# Editing an antibody Fv against a Pseudomonas DUF2158 domain-containing protein

Target sequence: MRNILKGDVVRLKSGGPLMTVGNLKEQRAILGFAASTFVLCQWFENEHIMEKWFDAAVLQPAGRDAKEKIRL

Starting Fv: VH: EVQLQQSGAELVKPGASVKLSCTASGFTFTLFWFHWVKQRPEKGLEWIGRIRVKNGDTKYDPKFQDKATITADTSSNTAYLQLSSLTSEDTAVYYCAGVYSYRFMYWGQGTTLTVSS VL: DIQMTQSPASLSASVGETVTITCRASGNIDDYVAWYQQKQGKSPQLLVYNAFIEADGVPSRFSGSGSGTQYSLKINSLQPEDFGSYYCQHTYTEPVTFGGGTKLEIK

The site combines a target loop, Arg28 to Ala34, with strand residues including Lys25, Gln27, Phe38, Lys52, Trp53 and Phe54. The starting heavy chain rests on the loop's greasy Leu31 and Phe33, while the light chain spans both loop and strands.

All structures and binding effects here are computed predictions, not measurements. Numbering runs sequentially along each chain. Binder residues are labelled heavy or light, and unlabelled residues belong to the target. The current lead is initially the starting Fv.

## Heavy W33D/Y102H

Entry for the heavy W33D/Y102H variant. Predicted verdict: impaired binder. In the lead, heavy Trp33 in CDR-H1 covers Leu31 and Gly32, and heavy Tyr102 in CDR-H3 lies against Phe33. The variant yields no reliable pose. Putting a small charged group where an indole covered a leucine is a plausible cause, though the edits are not separated.

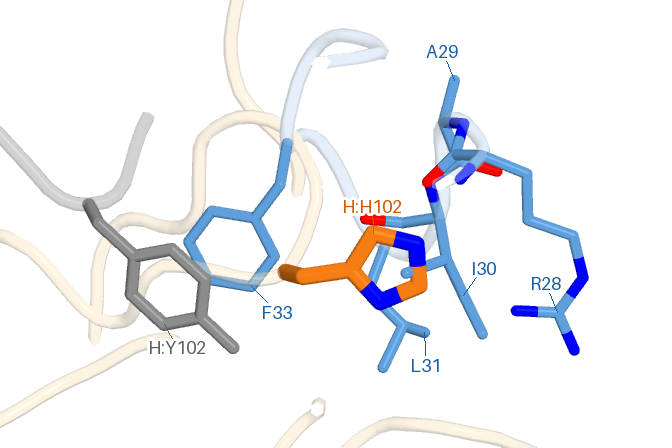
Heavy Y102H overlaid on the earlier pose near Arg28, Leu31 and Phe33, with the old side chain gray, the new one orange and target residues blue. These views use one predicted model apiece and draw its polar contacts as dashes; the text goes by what most predictions agree on, which may be fewer bonds.

## Heavy Y102K / light V96L

The binder bearing heavy Y102K / light V96L is predicted to engage the target about as tightly as the current lead. Heavy Lys102 touches Ala34 instead of Phe33, and light Leu96 in CDR-L3 keeps the valine's contact with Leu31. Neighbouring side chains gain and lose packing around the loop, perhaps cancelling out. Neither edit is kept.

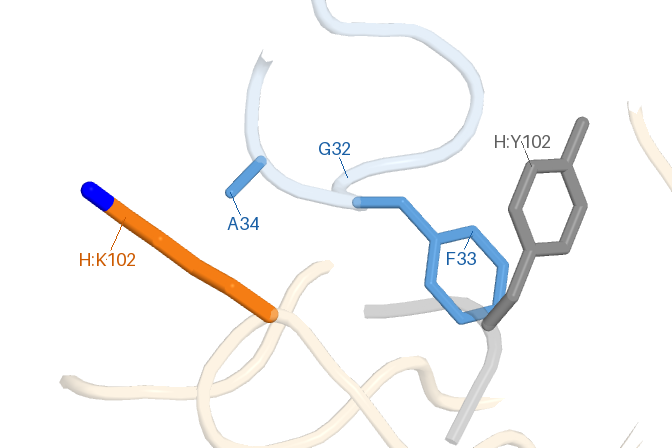
Heavy Y102K near Gly32, Phe33 and Ala34, with the old binder overlaid on the new pose.

## Light D30E/I53Y

The light D30E/I53Y mutant should, by prediction, bind less avidly than the current lead. Light Asp30 in CDR-L1 holds Lys25 through a salt bridge and a backbone hydrogen bond, while light Ile53 in CDR-L2 sits against Phe38, Trp53 and Phe54. No dependable pose emerges. The longer acid may misplace its charge, or tyrosine may crowd the aromatic patch.

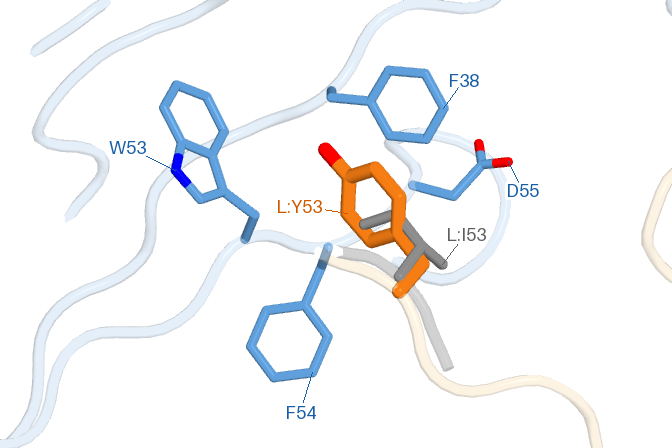
Light I53Y beside Phe38, Trp53, Phe54 and Asp55.

## Light I53M/T91R

Predicted affinity following light I53M/T91R turns out higher. Light Met53 meets the same aromatic patch as isoleucine, and its flexible, unbranched chain may settle better among the rings. In CDR-L3, light Thr91 only grazes the loop, whereas light Arg91 reaches Leu31 and Phe33, plausibly using its long aliphatic stem. Light Phe52 also gains Lys25. Both edits enter the lead.

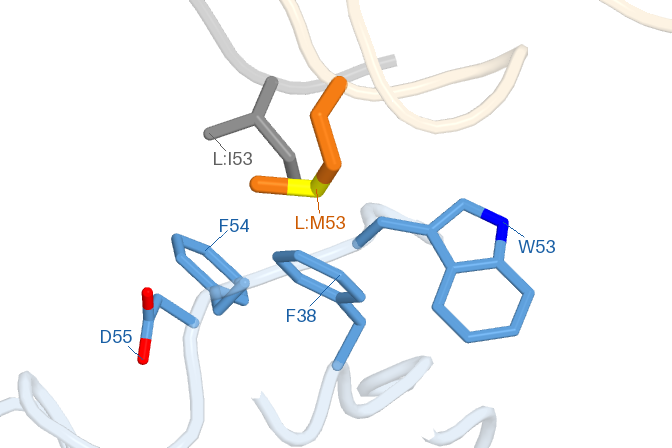
Light I53M beside Phe38, Trp53, Phe54 and Asp55.

## Heavy R103N / light N50H

Heavy R103N / light N50H, when placed in the current lead, favorably shifts computed binding. Heavy Arg103 in CDR-H3 has no stable partner, but heavy Asn103 hydrogen-bonds to Gln27 and lies against Phe33. Light His50 in CDR-L2 retains the packing on Gln27 and Phe38 and adds a hydrogen bond to Gln27. Satisfying this amide from both chains seems to outweigh losses that include the light Asp30 salt bridge. Both edits carry forward.

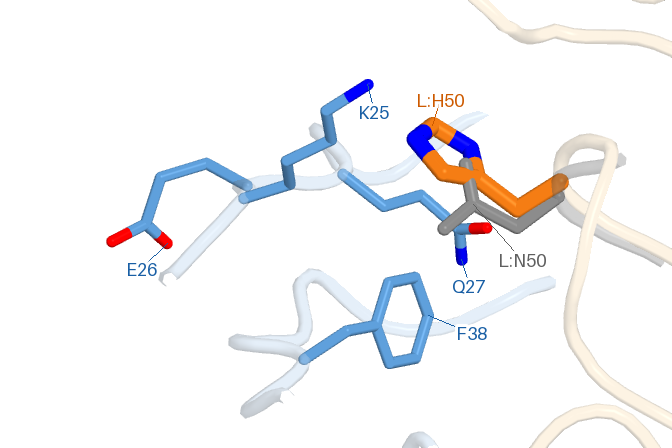
Light N50H near Lys25, Glu26, Gln27 and Phe38.

## Light H50N/M53I/R91Y

Entry for the light H50N/M53I/R91Y variant. Predicted verdict: severely impaired binder. Light Asn50 drops the hydrogen bond to Gln27, and light Ile53 keeps the aromatic contacts, although light Phe52 leaves Phe38. Light Tyr91 abandons Leu31 and Phe33 for Gln27 and Ile30. Its own hydrogen bond to Gln27 apparently cannot offset the combined changes.

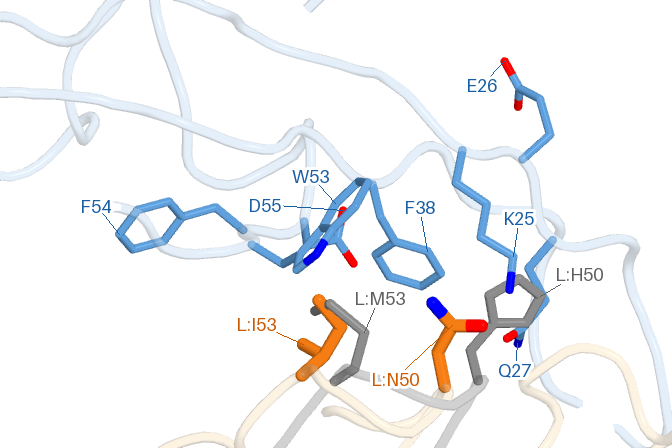
Light M53I and H50N near Lys25, Gln27, Phe38, Trp53 and Phe54.

## Heavy V99G / light V96T

The binder bearing heavy V99G / light V96T is expected to engage the target far less tightly than the current lead. Heavy Val99 in CDR-H3 supports Gly32 and Phe33, and light Val96 touches Leu31. The variant cannot be placed with confidence. Threonine preserves valine's shape, whereas glycine removes the side chain and loosens the backbone, making the heavy edit the likelier cause.

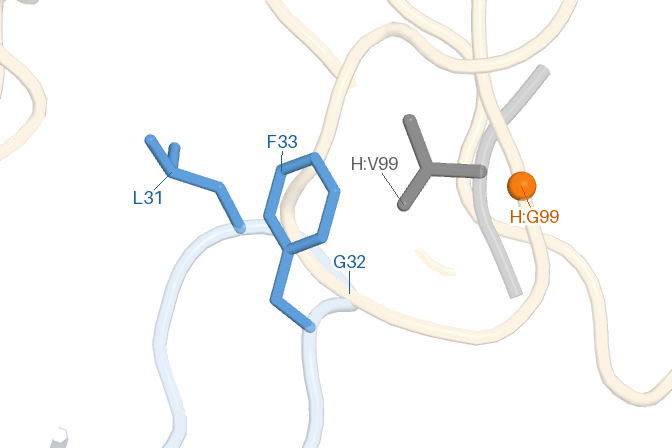
Heavy V99G near Leu31, Gly32 and Phe33, overlaid on the earlier pose.

## Heavy Y102H/F104K

The heavy Y102H/F104K mutant is predicted to bind more avidly than the current lead. Heavy His102 only brushes Gly32, Phe33 and Ala34, where the tyrosine skimmed Ala34. Heavy Phe104 grazes Phe33, and its lysine replacement has no lasting contact. These contacts do not explain the gain. Both CDR-H3 edits are kept, and the histidine's tolerance here points to heavy W33D as the earlier problem.

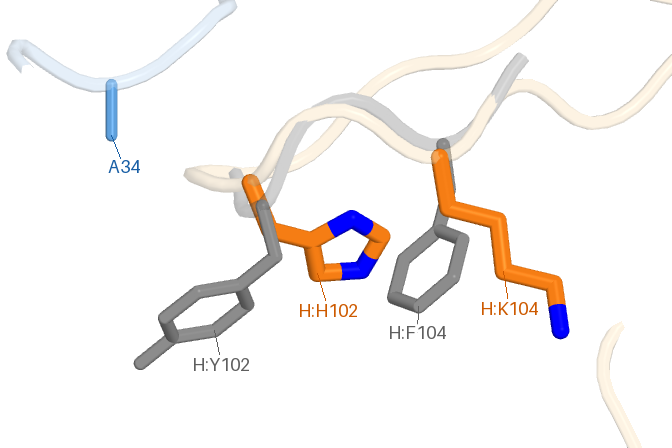
Heavy Y102H and F104K, with Ala34.

## Light Y32V/F52A

Modelled affinity following light Y32V/F52A turns out much lower. Light Tyr32 in CDR-L1 lies across Gln27, Arg28 and Ile30 and hydrogen-bonds to Arg28. Light Phe52 in CDR-L2 covers Lys25, Phe38 and Trp53. No credible pose remains, presumably because small side chains cannot replace the broad surface of these rings.

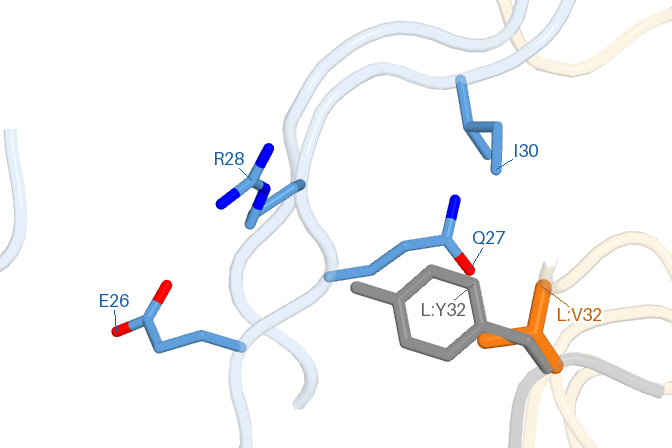
Light Y32V near Glu26, Gln27, Arg28 and Ile30.

## Heavy R52N/Y100L

Heavy R52N/Y100L, when placed in the current lead, leaves predicted binding about where it was. Heavy position 52 in CDR-H2 has no settled contact with either side chain, and heavy position 100 in CDR-H3 only skims the loop. Heavy Ser101 gains a backbone hydrogen bond with Ala34 as heavy Met105 loses Phe33. Both edited positions look peripheral, and the lead stays.

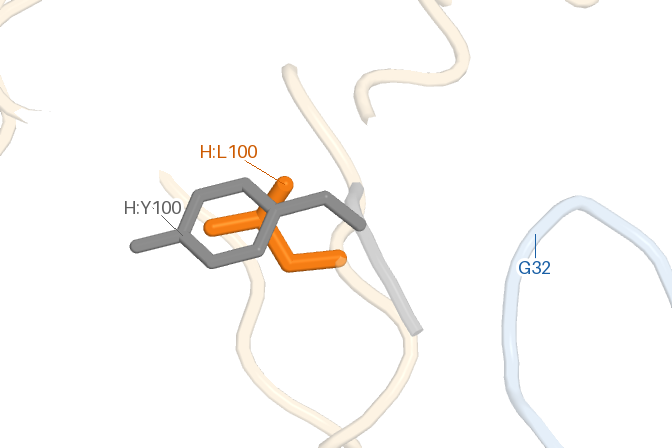
Heavy Y100L beside Gly32.

## Heavy R52N / light E54L

Entry for the heavy R52N / light E54L variant. Predicted verdict: roughly equivalent binder. Heavy Asn52 again makes no stable contact. Light Leu54 in CDR-L2 gives up the glutamate's salt bridge and merely brushes Lys52. That ion pair seems to add little, as is common where water competes for the charges. Neither edit is adopted.

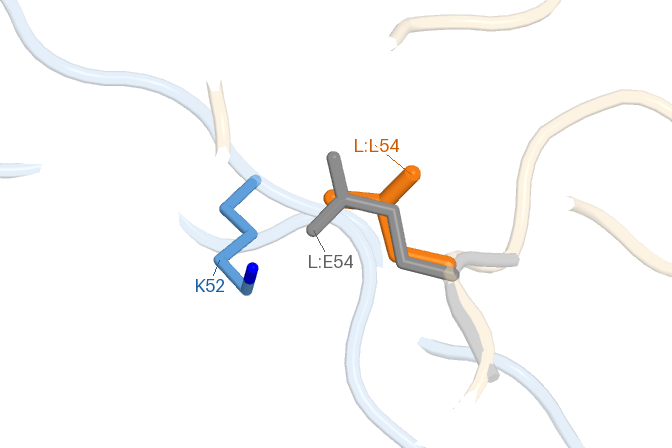
Light E54L beside Lys52.

## Heavy R52N / light D31Q/V96T

The binder bearing heavy R52N / light D31Q/V96T is predicted to engage the target more tightly than the current lead. Light Gln31 in CDR-L1 trades the aspartate's salt bridge for packing on Lys25. That lysine now pairs with light Asp30 and hydrogen-bonds to light His50, a rearrangement that may explain the gain despite small contact losses elsewhere.

Heavy Asn52 remains without a partner. Light Thr96 still touches Leu31, which supports heavy V99G as the cause of the earlier large drop. All three edits join the lead.

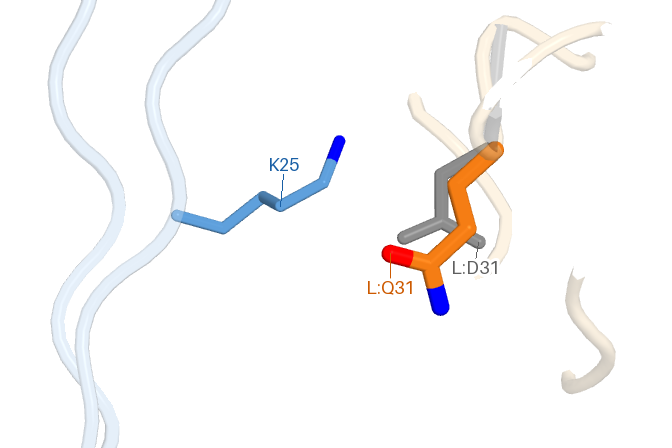
Light D31Q beside Lys25.

## Light D30E/Y49N

The light D30E/Y49N mutant is expected to bind less avidly than the current lead. Light Glu30 loses hold of Lys25 despite keeping its charge, and light His50 loses that lysine too. In the framework, light Asn49 exchanges the tyrosine's packing on Phe38 for a hydrogen bond to Gln27. The added polar contact does not appear to cover these losses.

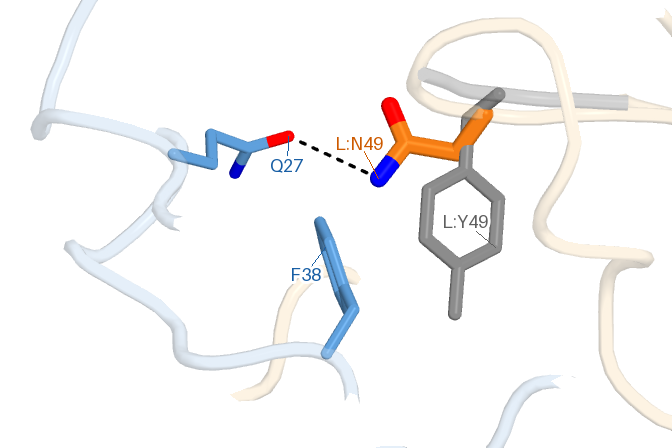
Light Y49N near Gln27 and Phe38.

## Heavy V99P/M105D / light H50N

Computed affinity following heavy V99P/M105D / light H50N turns out lower. Heavy Pro99 maintains contact with Gly32 and Phe33, but heavy Asp105 in CDR-H3 loses the methionine's packing on Phe33, a poor partner for a carboxylate. Light Asn50 keeps Gln27 and releases Lys25. Either loss could matter, and new heavy His102 contacts with Phe33, Ala34 and Ser36 do not rescue the variant.

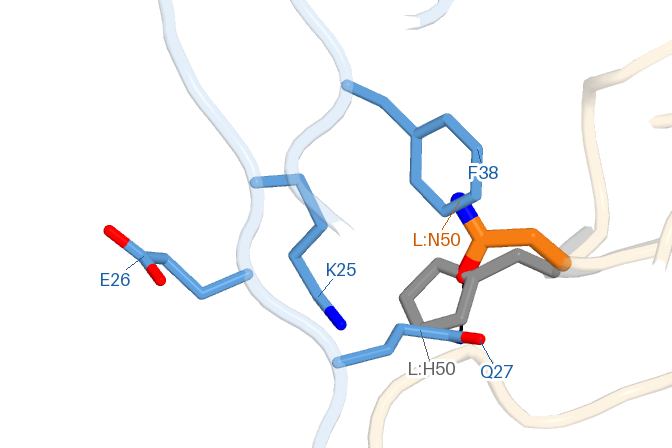
Light H50N near Lys25, Glu26, Gln27 and Phe38.

## Heavy N103D / light M53I

Heavy N103D / light M53I, when placed in the current lead, unfavorably shifts predicted binding. Heavy Asp103 holds neither Gln27 nor Phe33. It matches asparagine in size, but its side chain is charged and cannot donate a hydrogen bond, which may be the difficulty. Light Ile53 also loses Phe54, and light Phe52 slips off Phe38.

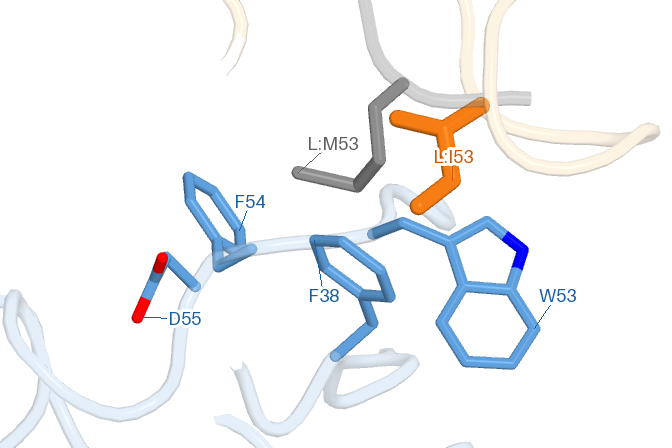
Light M53I beside Phe38, Trp53, Phe54 and Asp55.

## Light D30V/M53I

Entry for the light D30V/M53I variant. Predicted verdict: greatly impaired binder. Light Val30 cannot form a salt bridge and scarcely reaches Lys25. Light His50 also loses the lysine, though light Gln31 gains a hydrogen bond to it. Light Ile53 retains the aromatic patch, but light Phe52 again leaves Phe38, suggesting that methionine helps seat its neighbour.

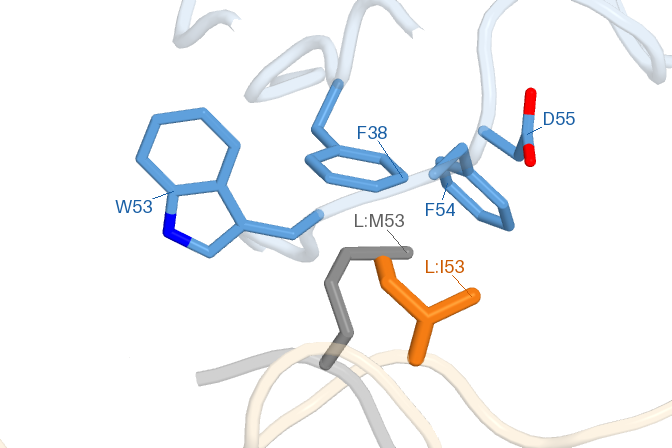
Light M53I beside Phe38, Trp53, Phe54 and Asp55.

## Heavy N103R / light D30N

The binder bearing heavy N103R / light D30N is modelled to engage the target less tightly than the current lead. Heavy Arg103 loses Gln27 and only grazes Phe33, perhaps being too long for the space. Light Asn30 has aspartate's shape without its charge, and both it and light His50 let go of Lys25. Either edit could account for the decline.

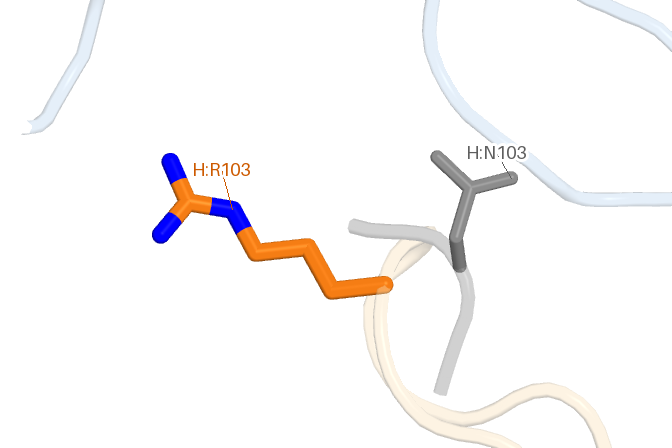
Heavy N103R, with the old binder overlaid on the new pose and no target residue near enough to draw.

## Light D30Q/H50Q/Y92E

The light D30Q/H50Q/Y92E mutant should, by prediction, bind less avidly than the current lead. Light Gln30 keeps the backbone hydrogen bond to Lys25 but not the salt bridge. Light Gln50 still rests on Gln27 and Phe38, yet lacks the histidine's hydrogen bonds. In CDR-L3, light Glu92 keeps the backbone bond to Arg28 and swaps packing for a salt bridge, which seemingly cannot compensate.

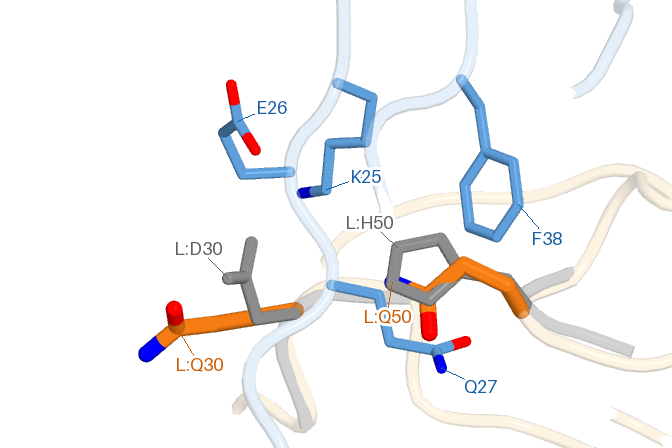
Light H50Q and D30Q near Lys25, Glu26, Gln27 and Phe38.

## The final lead and what the predictions favor

The best design carries heavy R52N/Y102H/R103N/F104K and light D31Q/N50H/I53M/T91R/V96T. It is predicted to bind far better than the starting Fv, with a confidently modelled interface.

Final Fv: VH: EVQLQQSGAELVKPGASVKLSCTASGFTFTLFWFHWVKQRPEKGLEWIGRINVKNGDTKYDPKFQDKATITADTSSNTAYLQLSSLTSEDTAVYYCAGVYSHNKMYWGQGTTLTVSS VL: DIQMTQSPASLSASVGETVTITCRASGNIDQYVAWYQQKQGKSPQLLVYHAFMEADGVPSRFSGSGSGTQYSLKINSLQPEDFGSYYCQHRYTEPTTFGGGTKLEIK

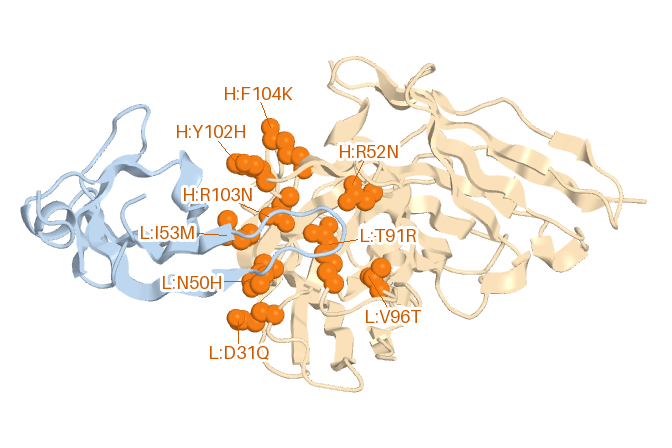
The final complex, with the target pale blue, the binder pale orange and side chains that differ from the start as orange spheres.

Every variant combines edits, so preferences at single positions are inferences. Around Leu31, Gly32 and Phe33, the predictions favor nonpolar cover from heavy Trp33, Val99 and Met105, together with the long reach of light Arg91. On the aromatic patch of Phe38, Trp53 and Phe54, they favor flexible light Met53 flanked by the rings of light Tyr49 and Phe52. Light Tyr32 supplies a ring and a hydrogen bond at Arg28.

The polar centre appears to need exact geometry. The predictions favor a short acid at light 30 and a neutral amide at light 31 for Lys25, histidine at light 50 to bridge Lys25 and Gln27, and asparagine at heavy 103 for Gln27. Heavy 52 and 100 and light 54 and 96 tolerate the substitutions tried.

The predictions argue against acids facing the greasy loop, against shrinking the aromatic side chains or heavy Val99, and against lengthening or neutralizing light Asp30. They give little reason to trade close packing and well-placed hydrogen bonds for extra salt bridges.